# A nanobody against a Clostridium porci response regulator

Target, a response regulator transcription factor or possibly one domain of it: MRVKNEIVISIPGLDMYPERRKIFCNGQKIFLTVKEYELLYLLSANPGKVMTYEQMYENVWKDYAQNIRNSTISYHVNNLKKKISFVLPAALFEIRCVREVGYCLEVNSK

Starting nanobody: QVQLVESGGGLVQPGGSLRLSCAASGFSLSTYNSAWFRQAPGKEREGVSWLHRNGYVKTYVDSVKDRFTISRHNANNTVYLQMNMLKPEDTAIYYCAATKRGGINLRPSEYDYWGQGTQVTVSS

The site spans target strand residues Ile7 to Ile11, Asp15 and Val107, helix residue Ala45, and loop residues Asn5, Glu6 and Pro47. The binder's CDR2 and adjoining framework lie along the strand, hydrogen bonding backbone to backbone, while CDR3 rests against the target's Ile7 and Ile9.

All structures and outcomes here are computed predictions, with no laboratory measurement behind them. Numbering is sequential along each chain, following no antibody scheme. Every edit is made in the binder, on the best design so far, called the incumbent.

## The CDR2 loop

Variant 1. Binder Tyr56, in CDR2, rests against target Val107. Does p.Tyr56Arg give the target a stronger predicted partner than the starting design?

Prediction: No, a weaker one, with no reliable placement on the target. A charged side chain probably suits valine's nonpolar surface less well than a ring.

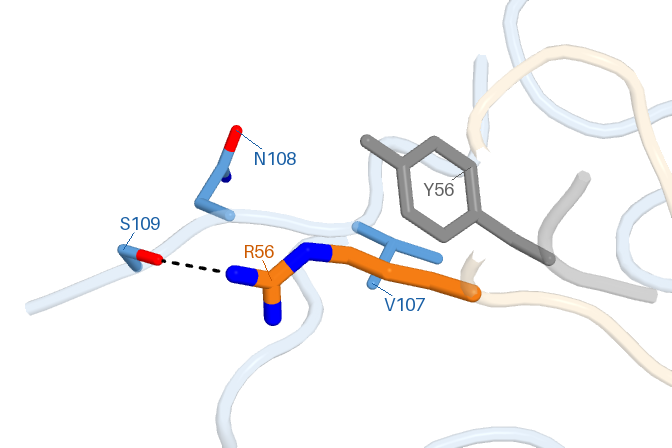
The p.Tyr56Arg edit near target Val107, Asn108 and Ser109, with the old side chain gray, the new one orange and target residues blue. Dashes in these pictures mark polar contacts in a single prediction; only those that persist from model to model count as bonds in the text.

Variant 2. Binder Asn54, also in CDR2, only grazes target Pro47. Does p.Asn54Gly cost any predicted binding?

Prediction: No cost; binding holds about level. Glycine makes no lasting contact, suggesting that asparagine contributes little. The starting design remains the incumbent.

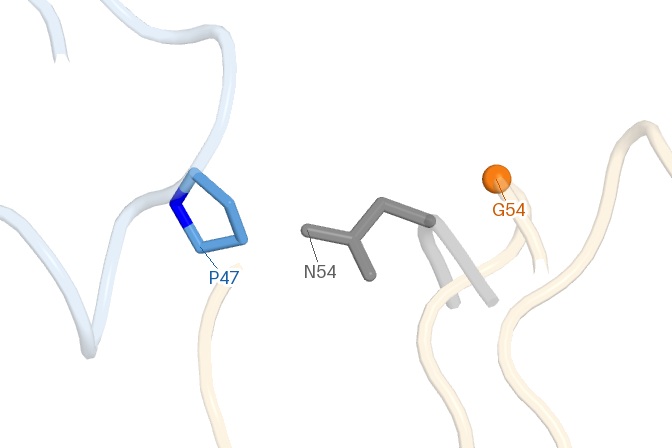
The p.Asn54Gly edit beside target Pro47.

Variant 3. Binder Asn54 skims target Pro47, and Thr59, in CDR2, packs against target Ile7 and Ile9. Do p.Asn54Met and p.Thr59Ala together strengthen modelled binding?

Prediction: Yes, they strengthen it, and both carry forward. Met54 finds no steady partner, while Ala59 just brushes target Ile7, Val8 and Ile9. A smaller residue may let the strands settle together, but this variant cannot separate the edits.

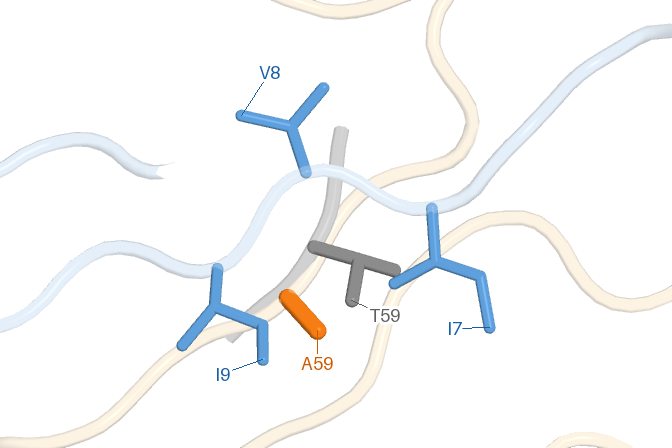
The p.Thr59Ala edit beside target Ile7, Val8 and Ile9.

## CDR3 and the neighboring CDR2 contacts

Variant 4. Binder Tyr56 contacts target Val107. In CDR3, Ile104 touches target Ile7, Ile9 and Ala45, and Leu106 touches Ile7. Do p.Tyr56Lys, p.Ile104Phe and p.Leu106Val improve predicted recognition?

Prediction: No, recognition worsens. Lys56 and Val106 keep the old partners, and binder Trp50 gains target Ile7, but Phe104 retains only Ala45. Poorer nonpolar packing may be responsible, though no single edit can be blamed.

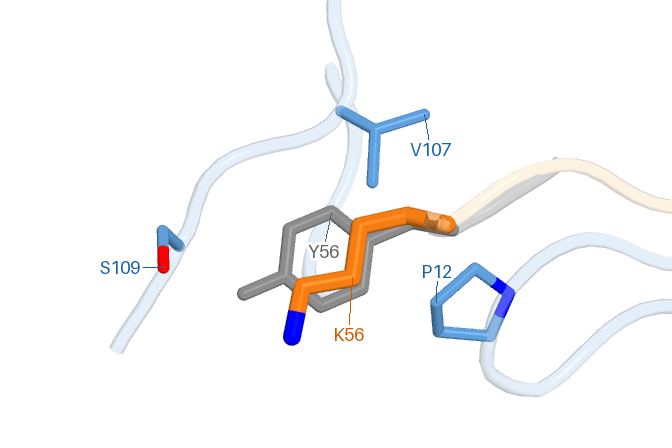
The p.Tyr56Lys edit near target Pro12, Val107 and Ser109.

Variant 5. Binder His52, in CDR2, leans on target Pro47. Does p.His52Val compromise modelled binding?

Prediction: Yes, binding is compromised, and the complex has no dependable arrangement. Flat rings often pack well against proline, and short, branched valine probably cannot supply that surface.

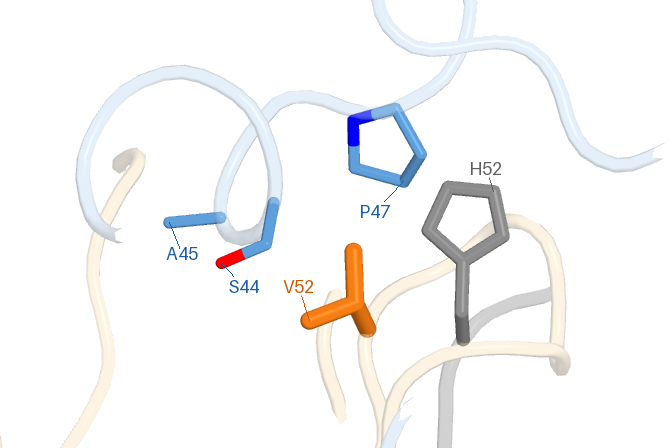
The p.His52Val edit near target Ser44, Ala45 and Pro47.

Variant 6. Binder Ile104 sits against target Ile7, Ile9 and Ala45. Does p.Ile104Leu make a stronger predicted partner?

Prediction: Yes, a stronger partner, which becomes the incumbent. Leu104 gives up target Ile7 but keeps Ile9 and Ala45, and its backbone now hydrogen bonds to that of Ala45. Moving the side chain's branch farther from the backbone may allow this approach.

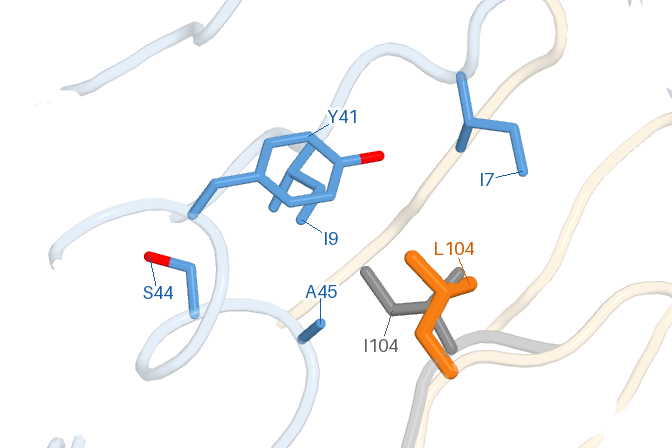
The p.Ile104Leu edit among target Ile7, Ile9, Tyr41, Ser44 and Ala45.

Variant 7. Binder Ala59 lightly touches target Ile7, Val8 and Ile9. Does the reversion p.Ala59Thr cost any predicted binding?

Prediction: Yes, much binding is lost, and the binder's position becomes uncertain. This isolates alanine's value in the incumbent. Threonine is accommodated in the starting design, but its extra bulk may hinder a close fit.

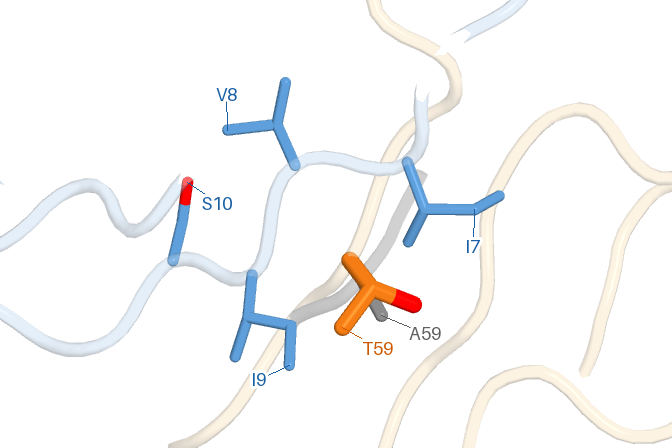
The p.Ala59Thr edit beside target Ile7 through Ser10.

Variant 8. Binder Leu104 packs against target Ile9 and Ala45, with a backbone hydrogen bond to the latter. Does p.Leu104Phe strengthen modelled binding?

Prediction: No, binding gets much weaker. Phe104 keeps those contacts and adds target Ile7. Binder Glu46 gains a hydrogen bond to target Asn5, and Ala59 packs against Ile9, but binder Lys65 loses target Tyr17 and Leu106 loses Ile7. The rigid ring may displace its neighbors, although the contacts hardly explain so large a drop.

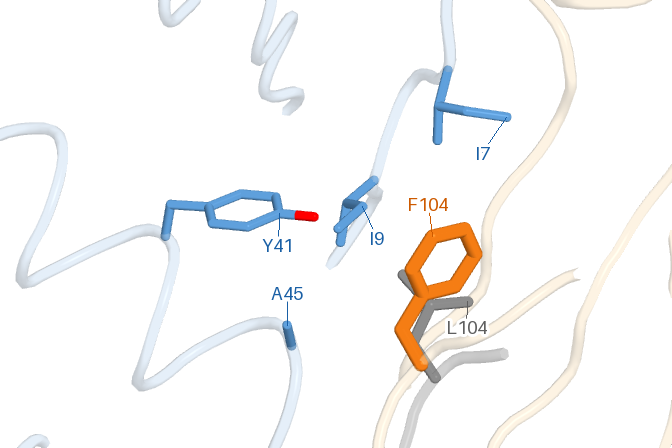
The p.Leu104Phe edit among target Ile7, Ile9, Tyr41 and Ala45.

Variant 9. In CDR3, Gly103 grazes target Ala45 and Asn46, Leu104 holds target Ile9 and Ala45, and Leu106 meets target Ile7. Do p.Gly103Asp, p.Leu104Ile and p.Leu106Asn improve predicted recognition?

Prediction: No, recognition worsens sharply. Asp103 and Asn106 make no steady contact, and Ile104 touches target Ile7 and Ile9 but loses Ala45 and its hydrogen bond. Binder Trp50 and Ala59 gain packing, while His52 loses a hydrogen bond to target Pro47's backbone and Lys65 leaves target Tyr17. Polar residues probably suit this greasy patch poorly, but the edits' effects are entangled.

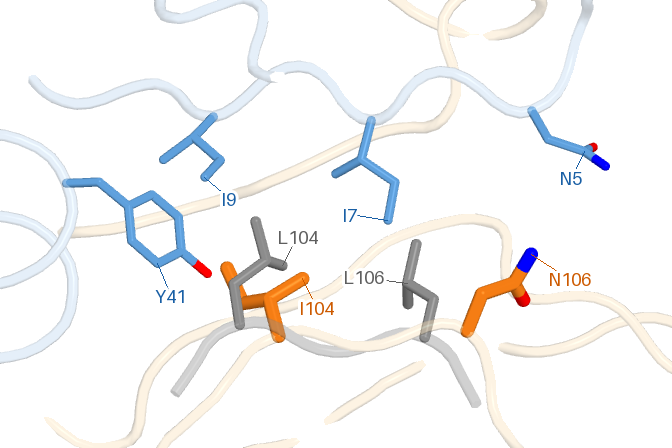
The p.Leu104Ile and p.Leu106Asn edits near target Asn5, Ile7, Ile9 and Tyr41, with the old binder overlaid on the new pose.

## The paired strands

Variant 10. Binder Lys58, in CDR2, shares a backbone hydrogen bond with target Ser10. Does p.Lys58His compromise modelled binding?

Prediction: Yes, severely, leaving no trustworthy placement. Histidine has the same backbone groups, so the known contact does not explain the loss.

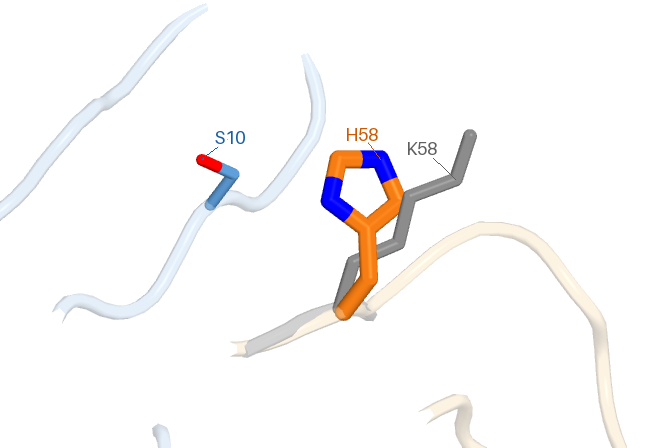
The p.Lys58His edit beside target Ser10.

Variant 11. Binder Ala59 brushes target Ile7 through Ile9, while Leu104 contacts target Ile9 and hydrogen bonds to Ala45. Do p.Ala59Thr and p.Leu104Ile give a stronger predicted partner?

Prediction: No, a far weaker one, whose position is unresolved. Only Met54 now distinguishes it from the starting design. The result agrees with the separate comparisons favoring Ala59 and Leu104.

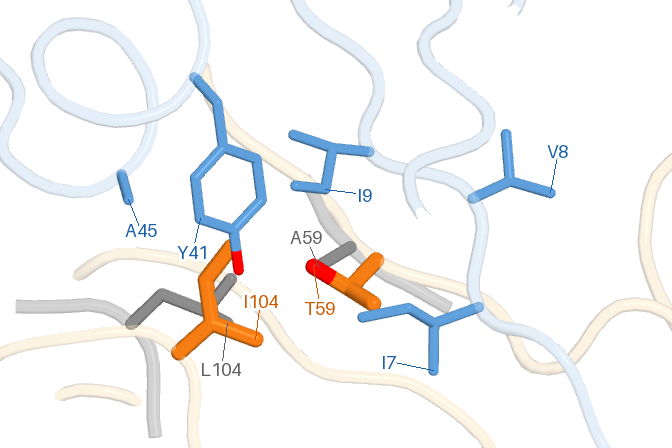
The p.Ala59Thr and p.Leu104Ile edits near target Ile7, Val8, Ile9, Tyr41 and Ala45.

Variant 12. Binder Ala59 faces the nonpolar target residues Ile7, Val8 and Ile9. Does p.Ala59Arg cost any predicted binding?

Prediction: Yes, a great deal is lost, and no convincing complex emerges. Arginine brings both bulk and charge. Since threonine also fares poorly, limited room is a plausible shared cause.

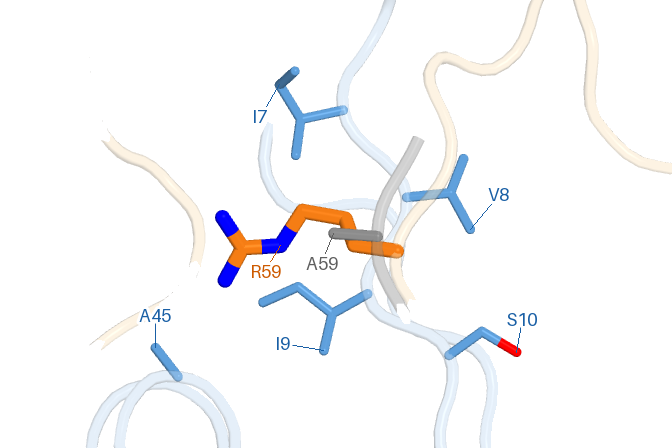
The p.Ala59Arg edit near target Ile7 through Ser10 and Ala45.

## Around the target's Pro47 and Val107

Variant 13. Binder His52 packs against target Pro47 and hydrogen bonds to its backbone. Tyr56 touches target Pro12 and Val107, and Leu104 touches target Ile9 and Ala45. Do p.His52Tyr, p.Tyr56Met and p.Leu104Met strengthen modelled binding?

Prediction: Yes, greatly, and all three enter the incumbent. Tyr52 gives up the hydrogen bond but spans target Pro47 and Val107. Met56 adds target Leu92 to the old contacts, and Met104 adds target Ile7 while keeping the backbone bond to Ala45. A longer ring and flexible methionines probably cover the nonpolar surface better, though the credit cannot be divided.

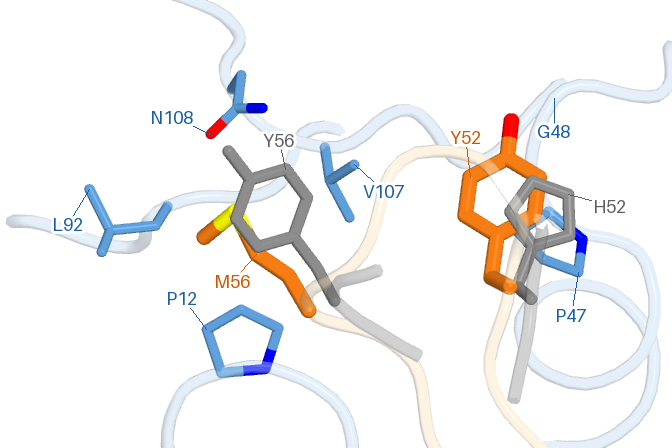
The p.His52Tyr and p.Tyr56Met edits among target Pro12, Pro47, Gly48, Leu92, Val107 and Asn108.

Variant 14. Binder Met54 now skims target Val107 and Asn108, and Lys58 pairs with target Ser10's backbone. Do p.Met54Leu and p.Lys58Leu improve predicted recognition?

Prediction: No, recognition is far worse, with no credible placement. The earlier tolerance at position 54 and sensitivity at 58 point toward losing lysine as the cause, but neither edit is isolated.

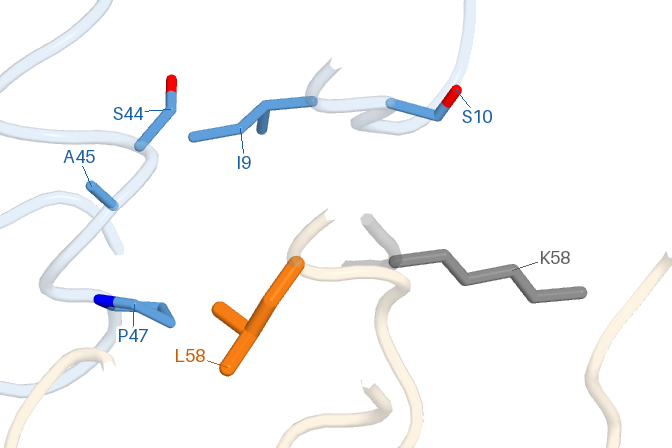
The p.Lys58Leu edit, overlaid on the earlier design's pose, near target Ile9, Ser10, Ser44, Ala45 and Pro47.

Variant 15. Binder Tyr52 bridges target Pro47 and Val107. Does p.Tyr52Phe compromise modelled binding?

Prediction: Yes, binding is compromised. Phe52 keeps target Pro47 but loses Val107. Only the hydroxyl is removed, and it has no identified hydrogen bond to the target, so its contribution may be extra reach.

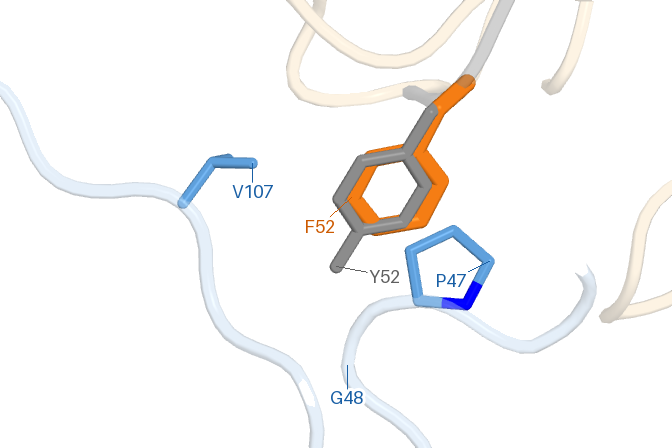
The p.Tyr52Phe edit near target Pro47, Gly48 and Val107.

Variant 16. Binder Tyr52 covers target Pro47 and Val107, and Leu106 rests on target Ile7. Do p.Tyr52Ala and p.Leu106Ile make a stronger predicted partner?

Prediction: No, a much weaker one that cannot be placed with confidence. Losing the ring is a likely cause, as with Val52, although the altered branching at 106 could contribute.

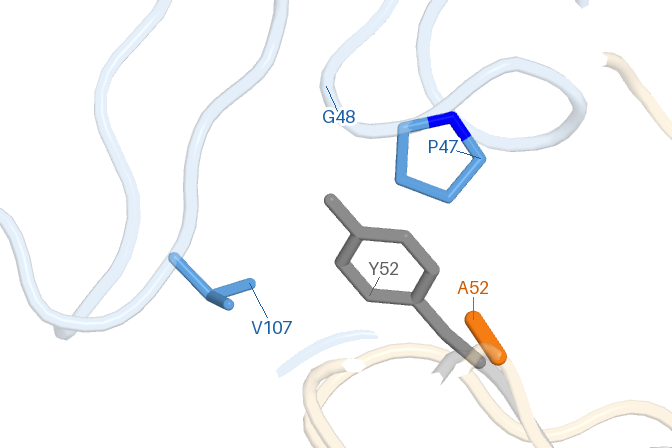
The p.Tyr52Ala edit, overlaid on the earlier design's pose, near target Pro47, Gly48 and Val107.

Variant 17. Binder Gly103 lightly contacts target Ala45 and Asn46, and Leu106 packs against target Ile7. Do p.Gly103Trp and p.Leu106Val cost any predicted binding?

Prediction: Yes, the loss is large, and the arrangement is uncertain. Tryptophan may crowd the target or restrict a bend that glycine permits, while valine shortens the reach toward Ile7. Either could matter.

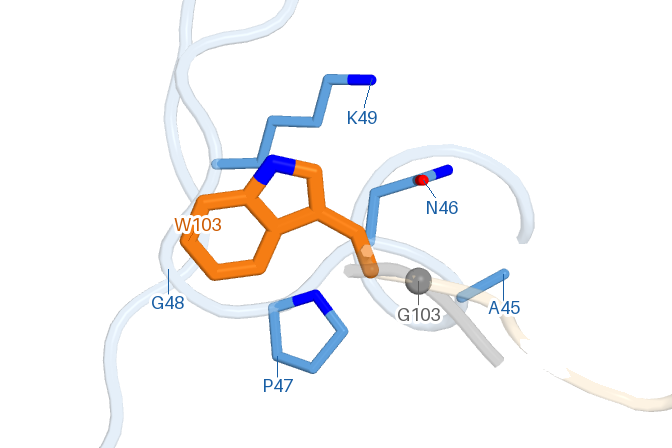
The p.Gly103Trp edit, overlaid on the earlier design's pose, near target Ala45 through Lys49.

## What this target wants

The best design is variant 13, carrying p.His52Tyr, p.Asn54Met, p.Tyr56Met, p.Thr59Ala and p.Ile104Met. Its interface is modelled with confidence, and its predicted binding is far better than the starting design's.

Final nanobody: QVQLVESGGGLVQPGGSLRLSCAASGFSLSTYNSAWFRQAPGKEREGVSWLYRMGMVKAYVDSVKDRFTISRHNANNTVYLQMNMLKPEDTAIYYCAATKRGGMNLRPSEYDYWGQGTQVTVSS

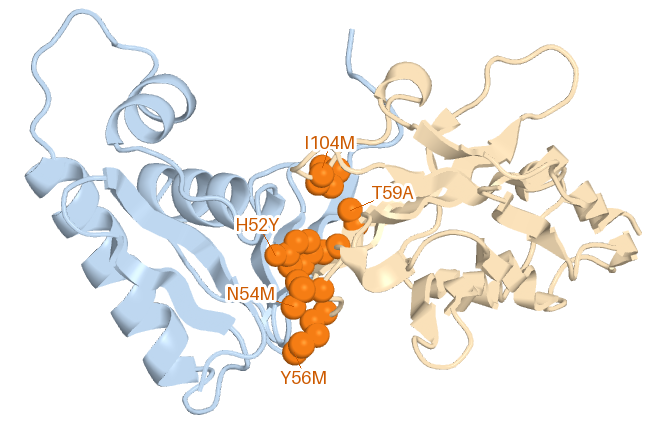
The final complex, with the target pale blue, the binder pale orange and side chains that differ from the start as orange spheres.

The predictions favor paired strands flanked by well-fitted nonpolar contacts. Binder Lys58, Tyr60 and Asp62 make backbone hydrogen bonds to target Ser10, Val8 and Glu6, respectively. Binder Ser63 hydrogen bonds to target Asn5, and Lys65 forms a salt bridge with target Asp15, though these framework residues are never varied. Along the strand, the predictions favor small alanine at 59 and, for unclear reasons, lysine at 58.

Around target Pro47 and Val107, they favor a long aromatic side chain at binder position 52, preferably tyrosine, and an uncharged packing residue at 56. Binder Trp50 and Val57 also cover Pro47. Against target Ile7, Ile9 and Ala45, binder position 104 does best with leucine or methionine, which have no branch next to the backbone. Gly103 and Leu106 seem worth keeping, although they change only alongside other edits, and position 54 appears to matter little.

The predictions argue against small residues at binder position 52, positive charge at 56, bulk at 59 and phenylalanine at 104, and more tentatively against polar replacements along CDR3's contact face.